The target is a bacterial protein containing a tRNA (guanine-N(1)-)-methyltransferase C-terminal domain. Its sequence: MQSDAVPLALDVALVHYPVVNKTGETIGAALTNLDLHDIARACRTFGVGRFYVVTPHHDQQGMIREILAHWRTGHGARANPDRSAALALVRICPDLDSLYAAVTAERGQRPTILATSARAGGKSWTFDRSKSAIAAGGPMLLLFGTAWGLAPEVLAGVDGVLPPIVGPDISYNHISVRSAVAIVLDRLLGIRS

The binder is an antibody Fv, starting from: VH: QVQLVESGGGVVQPGGSLRLSCAASGFTFSDSYMHWVRQVPGKGLEWVAIIGQDSTETYYADSVQGRFTISRDNSKKTLFLRMNSLRAEDTAVYYCAKASYLYLQGDYWGQGTLVTVSS VL: DIQMTQSPSTLSASVGDRVTITCRASQGVSSFLAWYQQKPGKAPKLLIYKASTLQSGVPSRFSGSGSGTEFTLTITSLQPEDFATYYCQQLLVGFTFGQGTKVEIK

Here is the predicted structure of the unmutated complex.
Amino acid sequence: MQSDAVPLALDVALVHYPVVNKTGETIGAALTNLDLHDIARACRTFGVGRFYVVTPHHDQQGMIREILAHWRTGHGARANPDRSAALALVRICPDLDSLYAAVTAERGQRPTILATSARAGGKSWTFDRSKSAIAAGGPMLLLFGTAWGLAPEVLAGVDGVLPPIVGPDISYNHISVRSAVAIVLDRLLGIRS
Amino acid sequence: QVQLVESGGGVVQPGGSLRLSCAASGFTFSDSYMHWVRQVPGKGLEWVAIIGQDSTETYYADSVQGRFTISRDNSKKTLFLRMNSLRAEDTAVYYCAKASYLYLQGDYWGQGTLVTVSS
Amino acid sequence: DIQMTQSPSTLSASVGDRVTITCRASQGVSSFLAWYQQKPGKAPKLLIYKASTLQSGVPSRFSGSGSGTEFTLTITSLQPEDFATYYCQQLLVGFTFGQGTKVEIK
Repeated sequence: MQSDAVPLALDVALVHYPVVNKTGETIGAALTNLDLHDIARACRTFGVGRFYVVTPHHDQQGMIREILAHWRTGHGARANPDRSAALALVRICPDLDSLYAAVTAERGQRPTILATSARAGGKSWTFDRSKSAIAAGGPMLLLFGTAWGLAPEVLAGVDGVLPPIVGPDISYNHISVRSAVAIVLDRLLGIRS
Repeated sequence: QVQLVESGGGVVQPGGSLRLSCAASGFTFSDSYMHWVRQVPGKGLEWVAIIGQDSTETYYADSVQGRFTISRDNSKKTLFLRMNSLRAEDTAVYYCAKASYLYLQGDYWGQGTLVTVSS
Repeated sequence: DIQMTQSPSTLSASVGDRVTITCRASQGVSSFLAWYQQKPGKAPKLLIYKASTLQSGVPSRFSGSGSGTEFTLTITSLQPEDFATYYCQQLLVGFTFGQGTKVEIK
């Protein structure tokens, strides 16, 4: 039997719009080169199938394409094969509808869509439930919002919401999105030692 | 017009701590990434740290990782740099700079504040 | 980490001269490069971003070119206010500055 690892039926999406600011207003968050690299490496480490970046802004899409061209096929690919391998996971979508269609087409069925939010409401999923669903093998899509998180209309459309990541100082909860992705992936997929 | 004003510099002994502030005006502070950049007098520029719009993203130069903390208060339009375990090589003029929207270059800079680490 | 090396370190020129400053990256940085001007006792001022795009308000005698590992800042007709130190900065992997090039009056 071939010993090749089978990629997980798990995809990650970084959503830059629609997200909210601290006061709950819907905004478009800035896309950075920093988030792209760090999240792609975390996704590669945990065996995530695809890392989708969702932004309607053509200038952001153009910057991502320049980064990908540099690291996949240019001087970057020869200089840093490990970064090239991580960035091979990246796909660009202009909006959430395009994201969901792309994942459904690639996976052959609609994924179970999970998000992170400060409030779960009636759609709460525990990490244990989510681990069990991943182990069962159905396709899963994890949504992460930049800024203060996904807009309410996005959360209304997901199948479940994971608990917020909180520390012992409840008054301070400003984990970056790249850190949130890594922590969530570790809680769902990490090998415990 | 965009204005950035640093403060909090001074003389401190090695191993000491300082907190720098940068008061911002003339732009929507909460929409911008912000940098700290330093310059040893008579020498070149060295990038120190960057922070995202709502403090959710921070990155540091290797030379300051674990010792410096960048933070911001969007309601007060103020950027901060907490510097701990200071060393002689941290002696510099410290600038805050507004990062541009997309490529994050420093498009507006403050005047700088001098930090001197000496016994 | 990506190192940025400028040449020359110091350049003497006269008003009206064409001045060229080179910046080399230890690894390719695509078009993620900015140029700054700094006068003594003053903060840096952005001149060029994305390797070749002129910042608003910067005179057209300044231009940038290059991609990947080799970049050039050109001043086509040096003016008295252009005597300063010039820095490049890569923005692809971190935010590394070059060591600077001082342009002095001859």

The site spans a loop running into a helix (A29 to D38), a helical face (D59 to W71), and patches around W148 and R178. Binder residues carry H: for the heavy chain or L: for the light, and target residues have no prefix. Numbering is sequential along each chain. All structures and outcomes here come from computation, not from experiment.

## Trial 1: CDR-H3 and L3

The H:Y103W, L:L92F variant is predicted to associate far less readily than the starting design. Originally, H:Y103 rests on M63, while L:L92 lies against H70 and W71 and hydrogen-bonds to N33 through its backbone. Both replacements are bulkier, so crowding is possible, but there is no reliable pose to check. Neither is kept.

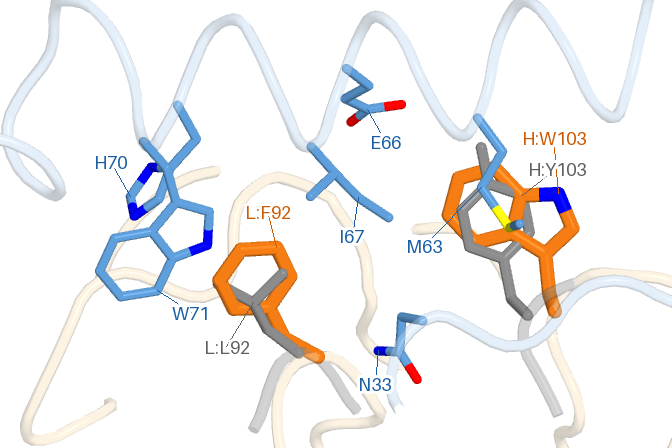
L:L92F and H:Y103W, with old side chains gray, new ones orange, and target residues including M63, H70 and W71 blue. Here and below, any dashes link polar atoms that lie close in one sampled model; the description keeps to bonds found in a majority of the models.

## Trial 2: CDR-H2 and H3

For H:T56M with H:L102K, we'd expect much weaker binding than the starting design's. H:T56 only grazes H174 to S176, whereas H:L102 sits against D59, Q60 and M63. Lysine may fit poorly beside the nonpolar M63, though the variant cannot be placed with confidence. Both are dropped.

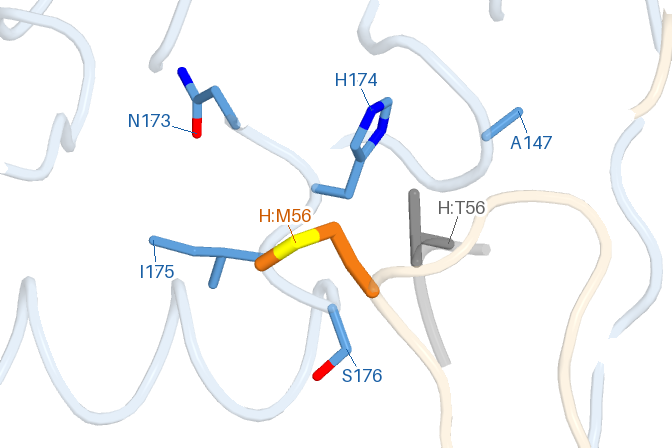
H:T56M, overlaid on the earlier pose, near H174, I175 and S176.

## Trial 3: CDR-H2, H3 and L1

Upon H:Q53H, H:Y101F, H:G106M and L:S31N, the complex is predicted to form far less readily. Phenylalanine lacks the hydroxyl of H:Y101, which hydrogen-bonds to D59 and Q60, and asparagine may disturb the bonds from L:S31 to E66. The other two positions had little or no contact. The new pose is uncertain, and the starting design stays.

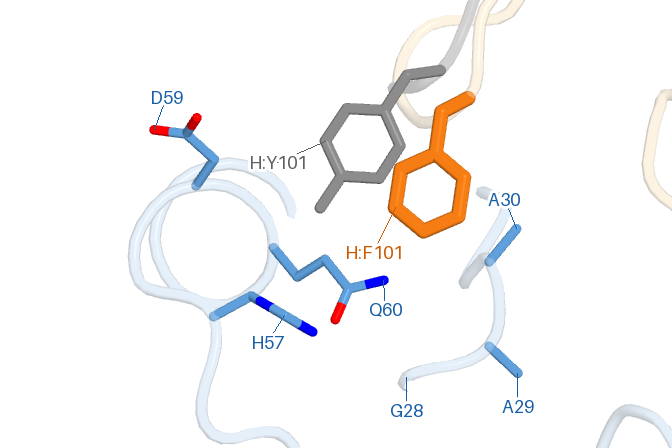
H:Y101F beside H57, D59 and Q60.

## Trial 4: CDR-H2, L1 and L3

The H:E57D, L:S30T, L:L92G variant is modelled as associating far less readily, and is discarded. Beforehand, H:E57 lies on S176 near the like-charged D35, and L:S30 hydrogen-bonds to E66. Glycine removes the L:L92 side chain that covers H70 and W71, a plausible cost that cannot be traced without a dependable pose.

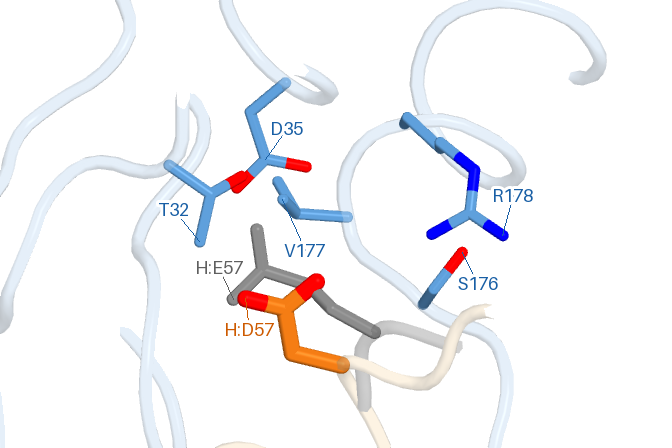
H:E57D near D35, S176 and R178.

## Trial 5: CDR-H1, H3 and L3

For H:Y33N, H:L104E and L:L92I together, we'd expect stronger binding than the starting design's. Where H:L104 simply leaned on T32, glutamate also hydrogen-bonds to T32 and N33, including the N33 backbone, which likely suits this polar stretch. H:N33 gives up the tyrosine's packing on T32. L:I92 keeps H70, leaves W71, and shifts its backbone bond from N33 to H37.

Elsewhere, CDR-H2 gains contacts with A30, A147 and W148, while bonds from H:Y59 to D38 and L:S31 to E66 disappear. No mutation can be credited alone, and all three carry forward.

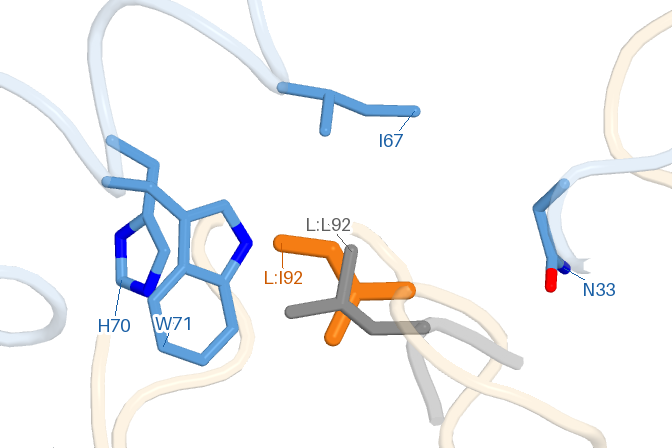
L:L92I among N33, I67, H70 and W71.

## Trial 6: CDR-H2 and L3

Upon H:I50M, H:T56V, H:Y59H and L:F95I, the modelled complex forms far less readily than with the best design so far. Histidine keeps a bond to D35 but loses the tyrosine's bonds to the L34 and D35 backbone and its contact with D38. L:I95 no longer reaches L34. H:M50 merely brushes the target, and H:V56 adds W148. A looser hold around L34 probably outweighs that gain, and the set is dropped.

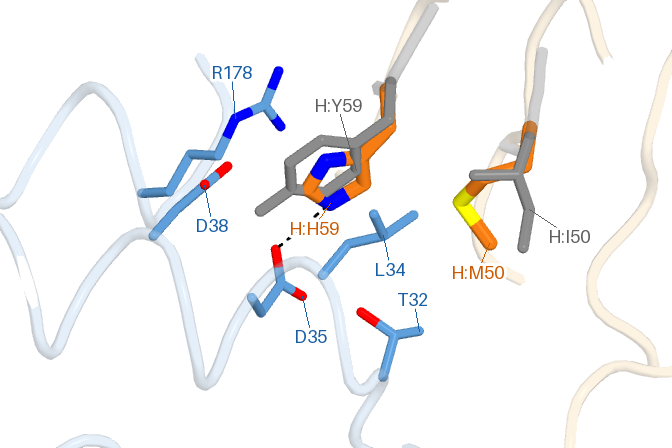
H:Y59H and H:I50M beside T32, L34, D35 and R178.

## Trial 7: CDR-H3 and L1

The H:L102P, H:E104M, L:F32L variant is predicted to associate far less readily. Methionine cannot reproduce the glutamate's bonds to T32 and N33, proline may distort CDR-H3, and leucine offers less surface than L:F32 to M63, E66 and I67. With no trustworthy pose, these remain inferences. None of the mutations is kept.

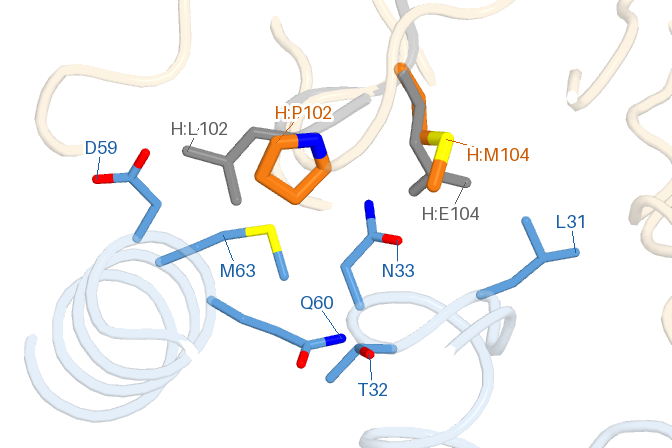
H:E104M and H:L102P near T32, N33, D59 and M63.

## Trial 8: CDR-L1 and L3

For L:F32P with L:F95Y, we'd expect much weaker binding. Tyrosine preserves the contact with L34, but proline only skims E66, where the ring had covered M63, E66 and I67. That loss seems the likelier cause, although H:Y101 also loses its bond to D59. Both mutations are set aside.

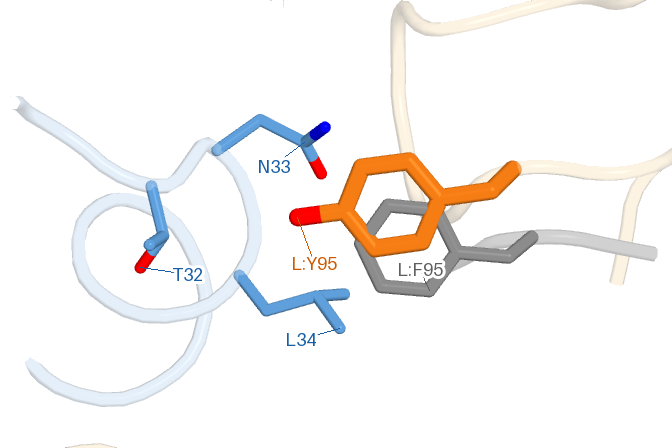
L:F95Y next to T32, N33 and L34.

## Trial 9: CDR-H2, L1 and L2

Upon H:E57D, L:S31M and L:K50L, the complex is computed to form less readily. H:D57 trades contact with V177 for a salt bridge to R178. However, the salt bridge from L:K50 to E66 vanishes, L:S30 loses its bond to E66, and L:M31 makes no lasting contact. Depriving E66 of polar partners may explain the decline. Nothing carries forward.

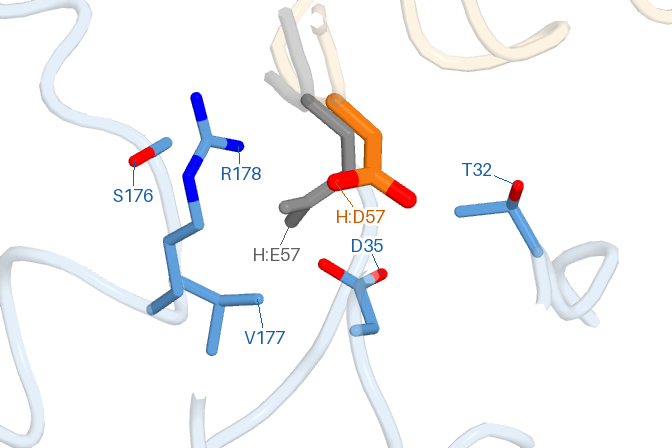
H:E57D with D35, V177 and R178.

## Trial 10: CDR-H2, H3 and L1

The H:Q53D, H:E57D, H:L102V, L:Q27E variant is predicted to associate more readily than the best design so far. H:D57 again pairs with R178, still near D35, but this time L:K50 is retained. H:D53 keeps the bond to the A30 backbone and adds packing on A29. H:V102 holds D59 and M63 but releases Q60, and L:E27 stays peripheral. H:Y101 switches its hydrogen bonding from D59 and Q60 to the target's H57. The salt bridge plausibly helps, though it is not isolated. All four are kept.

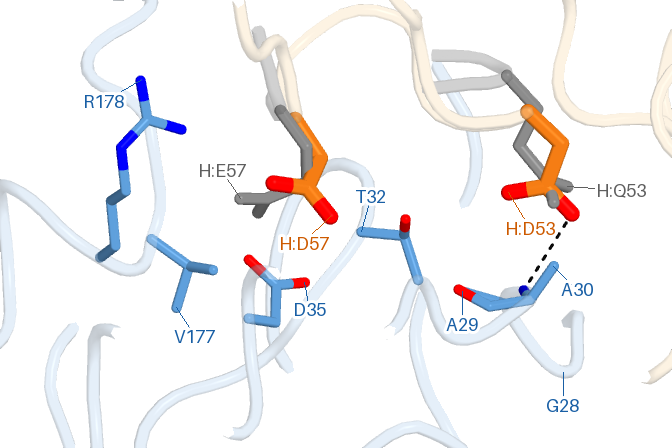
H:E57D and H:Q53D near A29, A30, D35 and R178.

## Trial 11: CDR-H2 and L1

For H:I50S, H:T56S, L:G28Q and L:S30H, we'd expect far weaker binding. H:I50 scarcely meets T32, and H:T56 bonds to the A147 backbone. L:G28 and L:S30 are small residues hydrogen-bonded to H70 and E66 respectively, so enlarging them might push CDR-L1 off the helix. No convincing pose emerges, and the set is dropped.

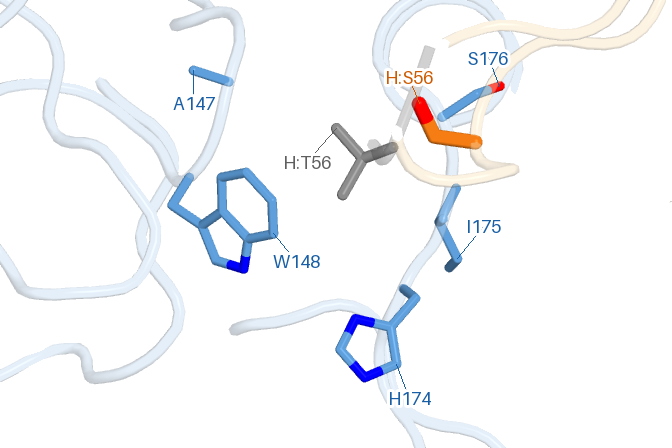
H:T56S near A147, W148 and H174.

## Trial 12: CDR-H1, H2 and L3

Upon H:N33D, H:S55T, H:Y59M and L:G94T, the complex is expected to form far less readily. Methionine cannot supply the hydrogen bonds that H:Y59 makes to L34 and D35. Bonds from H:N33 to the L31 backbone and from the L:G94 backbone to N33 may also suffer, while H:S55 had only grazed W148. The variant's placement is unresolved, and it is discarded.

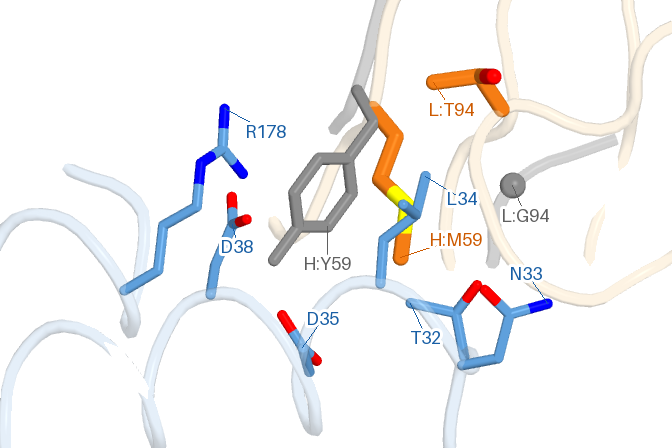
H:Y59M and L:G94T, overlaid on the earlier pose, near N33, L34, D35 and R178.

## Trial 13: CDR-H3 and L3

The H:G106F, L:L91T variant is predicted to associate more readily, and both mutations are kept. Their own contacts do not explain it: H:F106, like the glycine, has no stable contact, and L:T91 retains the backbone bond to N33. The effect may be indirect. H:W47, H:I50 and H:Y101 settle against L34, T32 and A30 respectively, while H:Y59 stops packing against T32 and D38, and H:V102 leaves M63.

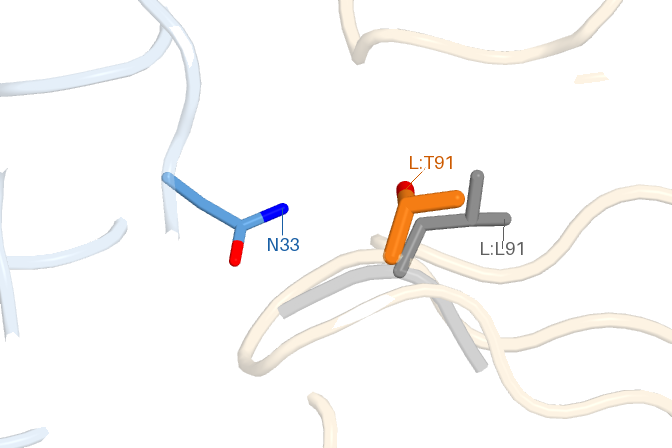
L:L91T beside the target's N33.

## Trial 14: CDR-H3

For H:E104Q with H:Q105Y, we'd expect weaker binding than for the best design so far. Glutamine bonds to the L31 and N33 backbone and touches M63, but loses the glutamate's bonds to the T32 and N33 side chains. Neither H:Q105 nor H:Y105 engages the target, which points to the lost carboxylate, though an indirect effect of the tyrosine is possible. Both are dropped.

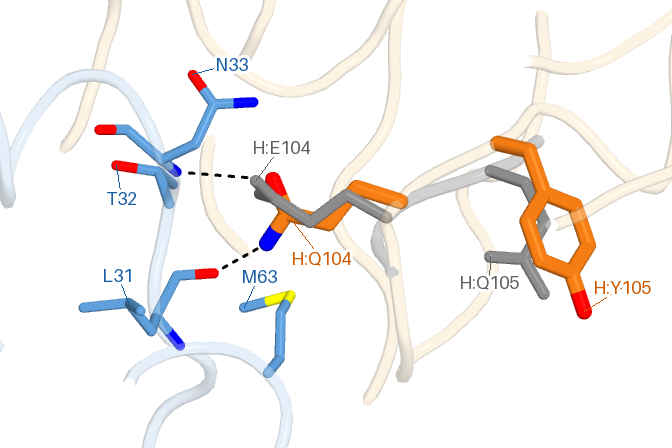
H:E104Q and H:Q105Y with L31, T32, N33 and M63.

## The resulting design

The overall best comes from trial 13 and is predicted to bind far better than the start. It carries H:Y33N, H:Q53D, H:E57D, H:L102V, H:L104E, H:G106F, L:Q27E, L:L91T and L:L92I.

Its sequence: VH: QVQLVESGGGVVQPGGSLRLSCAASGFTFSDSNMHWVRQVPGKGLEWVAIIGDDSTDTYYADSVQGRFTISRDNSKKTLFLRMNSLRAEDTAVYYCAKASYVYEQFDYWGQGTLVTVSS VL: DIQMTQSPSTLSASVGDRVTITCRASEGVSSFLAWYQQKPGKAPKLLIYKASTLQSGVPSRFSGSGSGTEFTLTITSLQPEDFATYYCQQTIVGFTFGQGTKVEIK

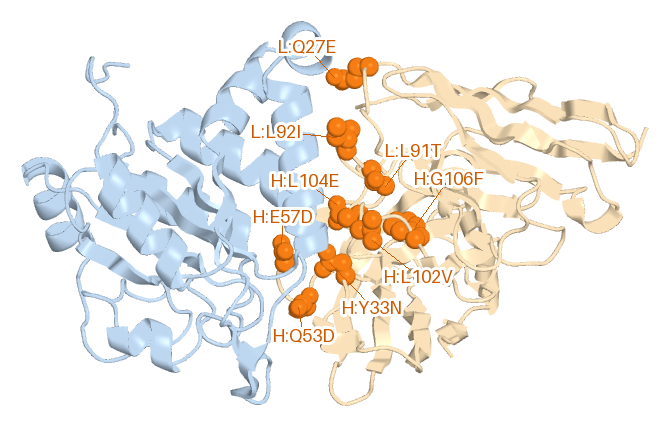
The whole final complex, with the target pale blue, the binder pale orange and mutated side chains as orange spheres.

## What this target wants

Because mutations came in groups, preferences at single positions are inferred. Around T32 to D35, the predictions favor hydrogen-bonding partners flanked by aromatic rings: glutamate at H:104 for T32 and N33, tyrosine at H:59 for L34 and D35, and a ring at L:95 against L34. Aspartate at H:57 reaches R178, though that bridge does not guarantee a gain, and aspartate at H:53 fits beside A29.

Along the helix from M63 to W71, they favor phenylalanine at L:32, small residues at L:28 and L:30, and polar partners for E66, namely L:S30, L:S31 and probably L:K50. Branched aliphatic side chains suit L:92 against H70 and H:102 against D59.

The predictions argue against proline at contacting positions, replacing the rings of H:Y59 or L:F32, neutralizing H:E104, and stripping E66 of its partners.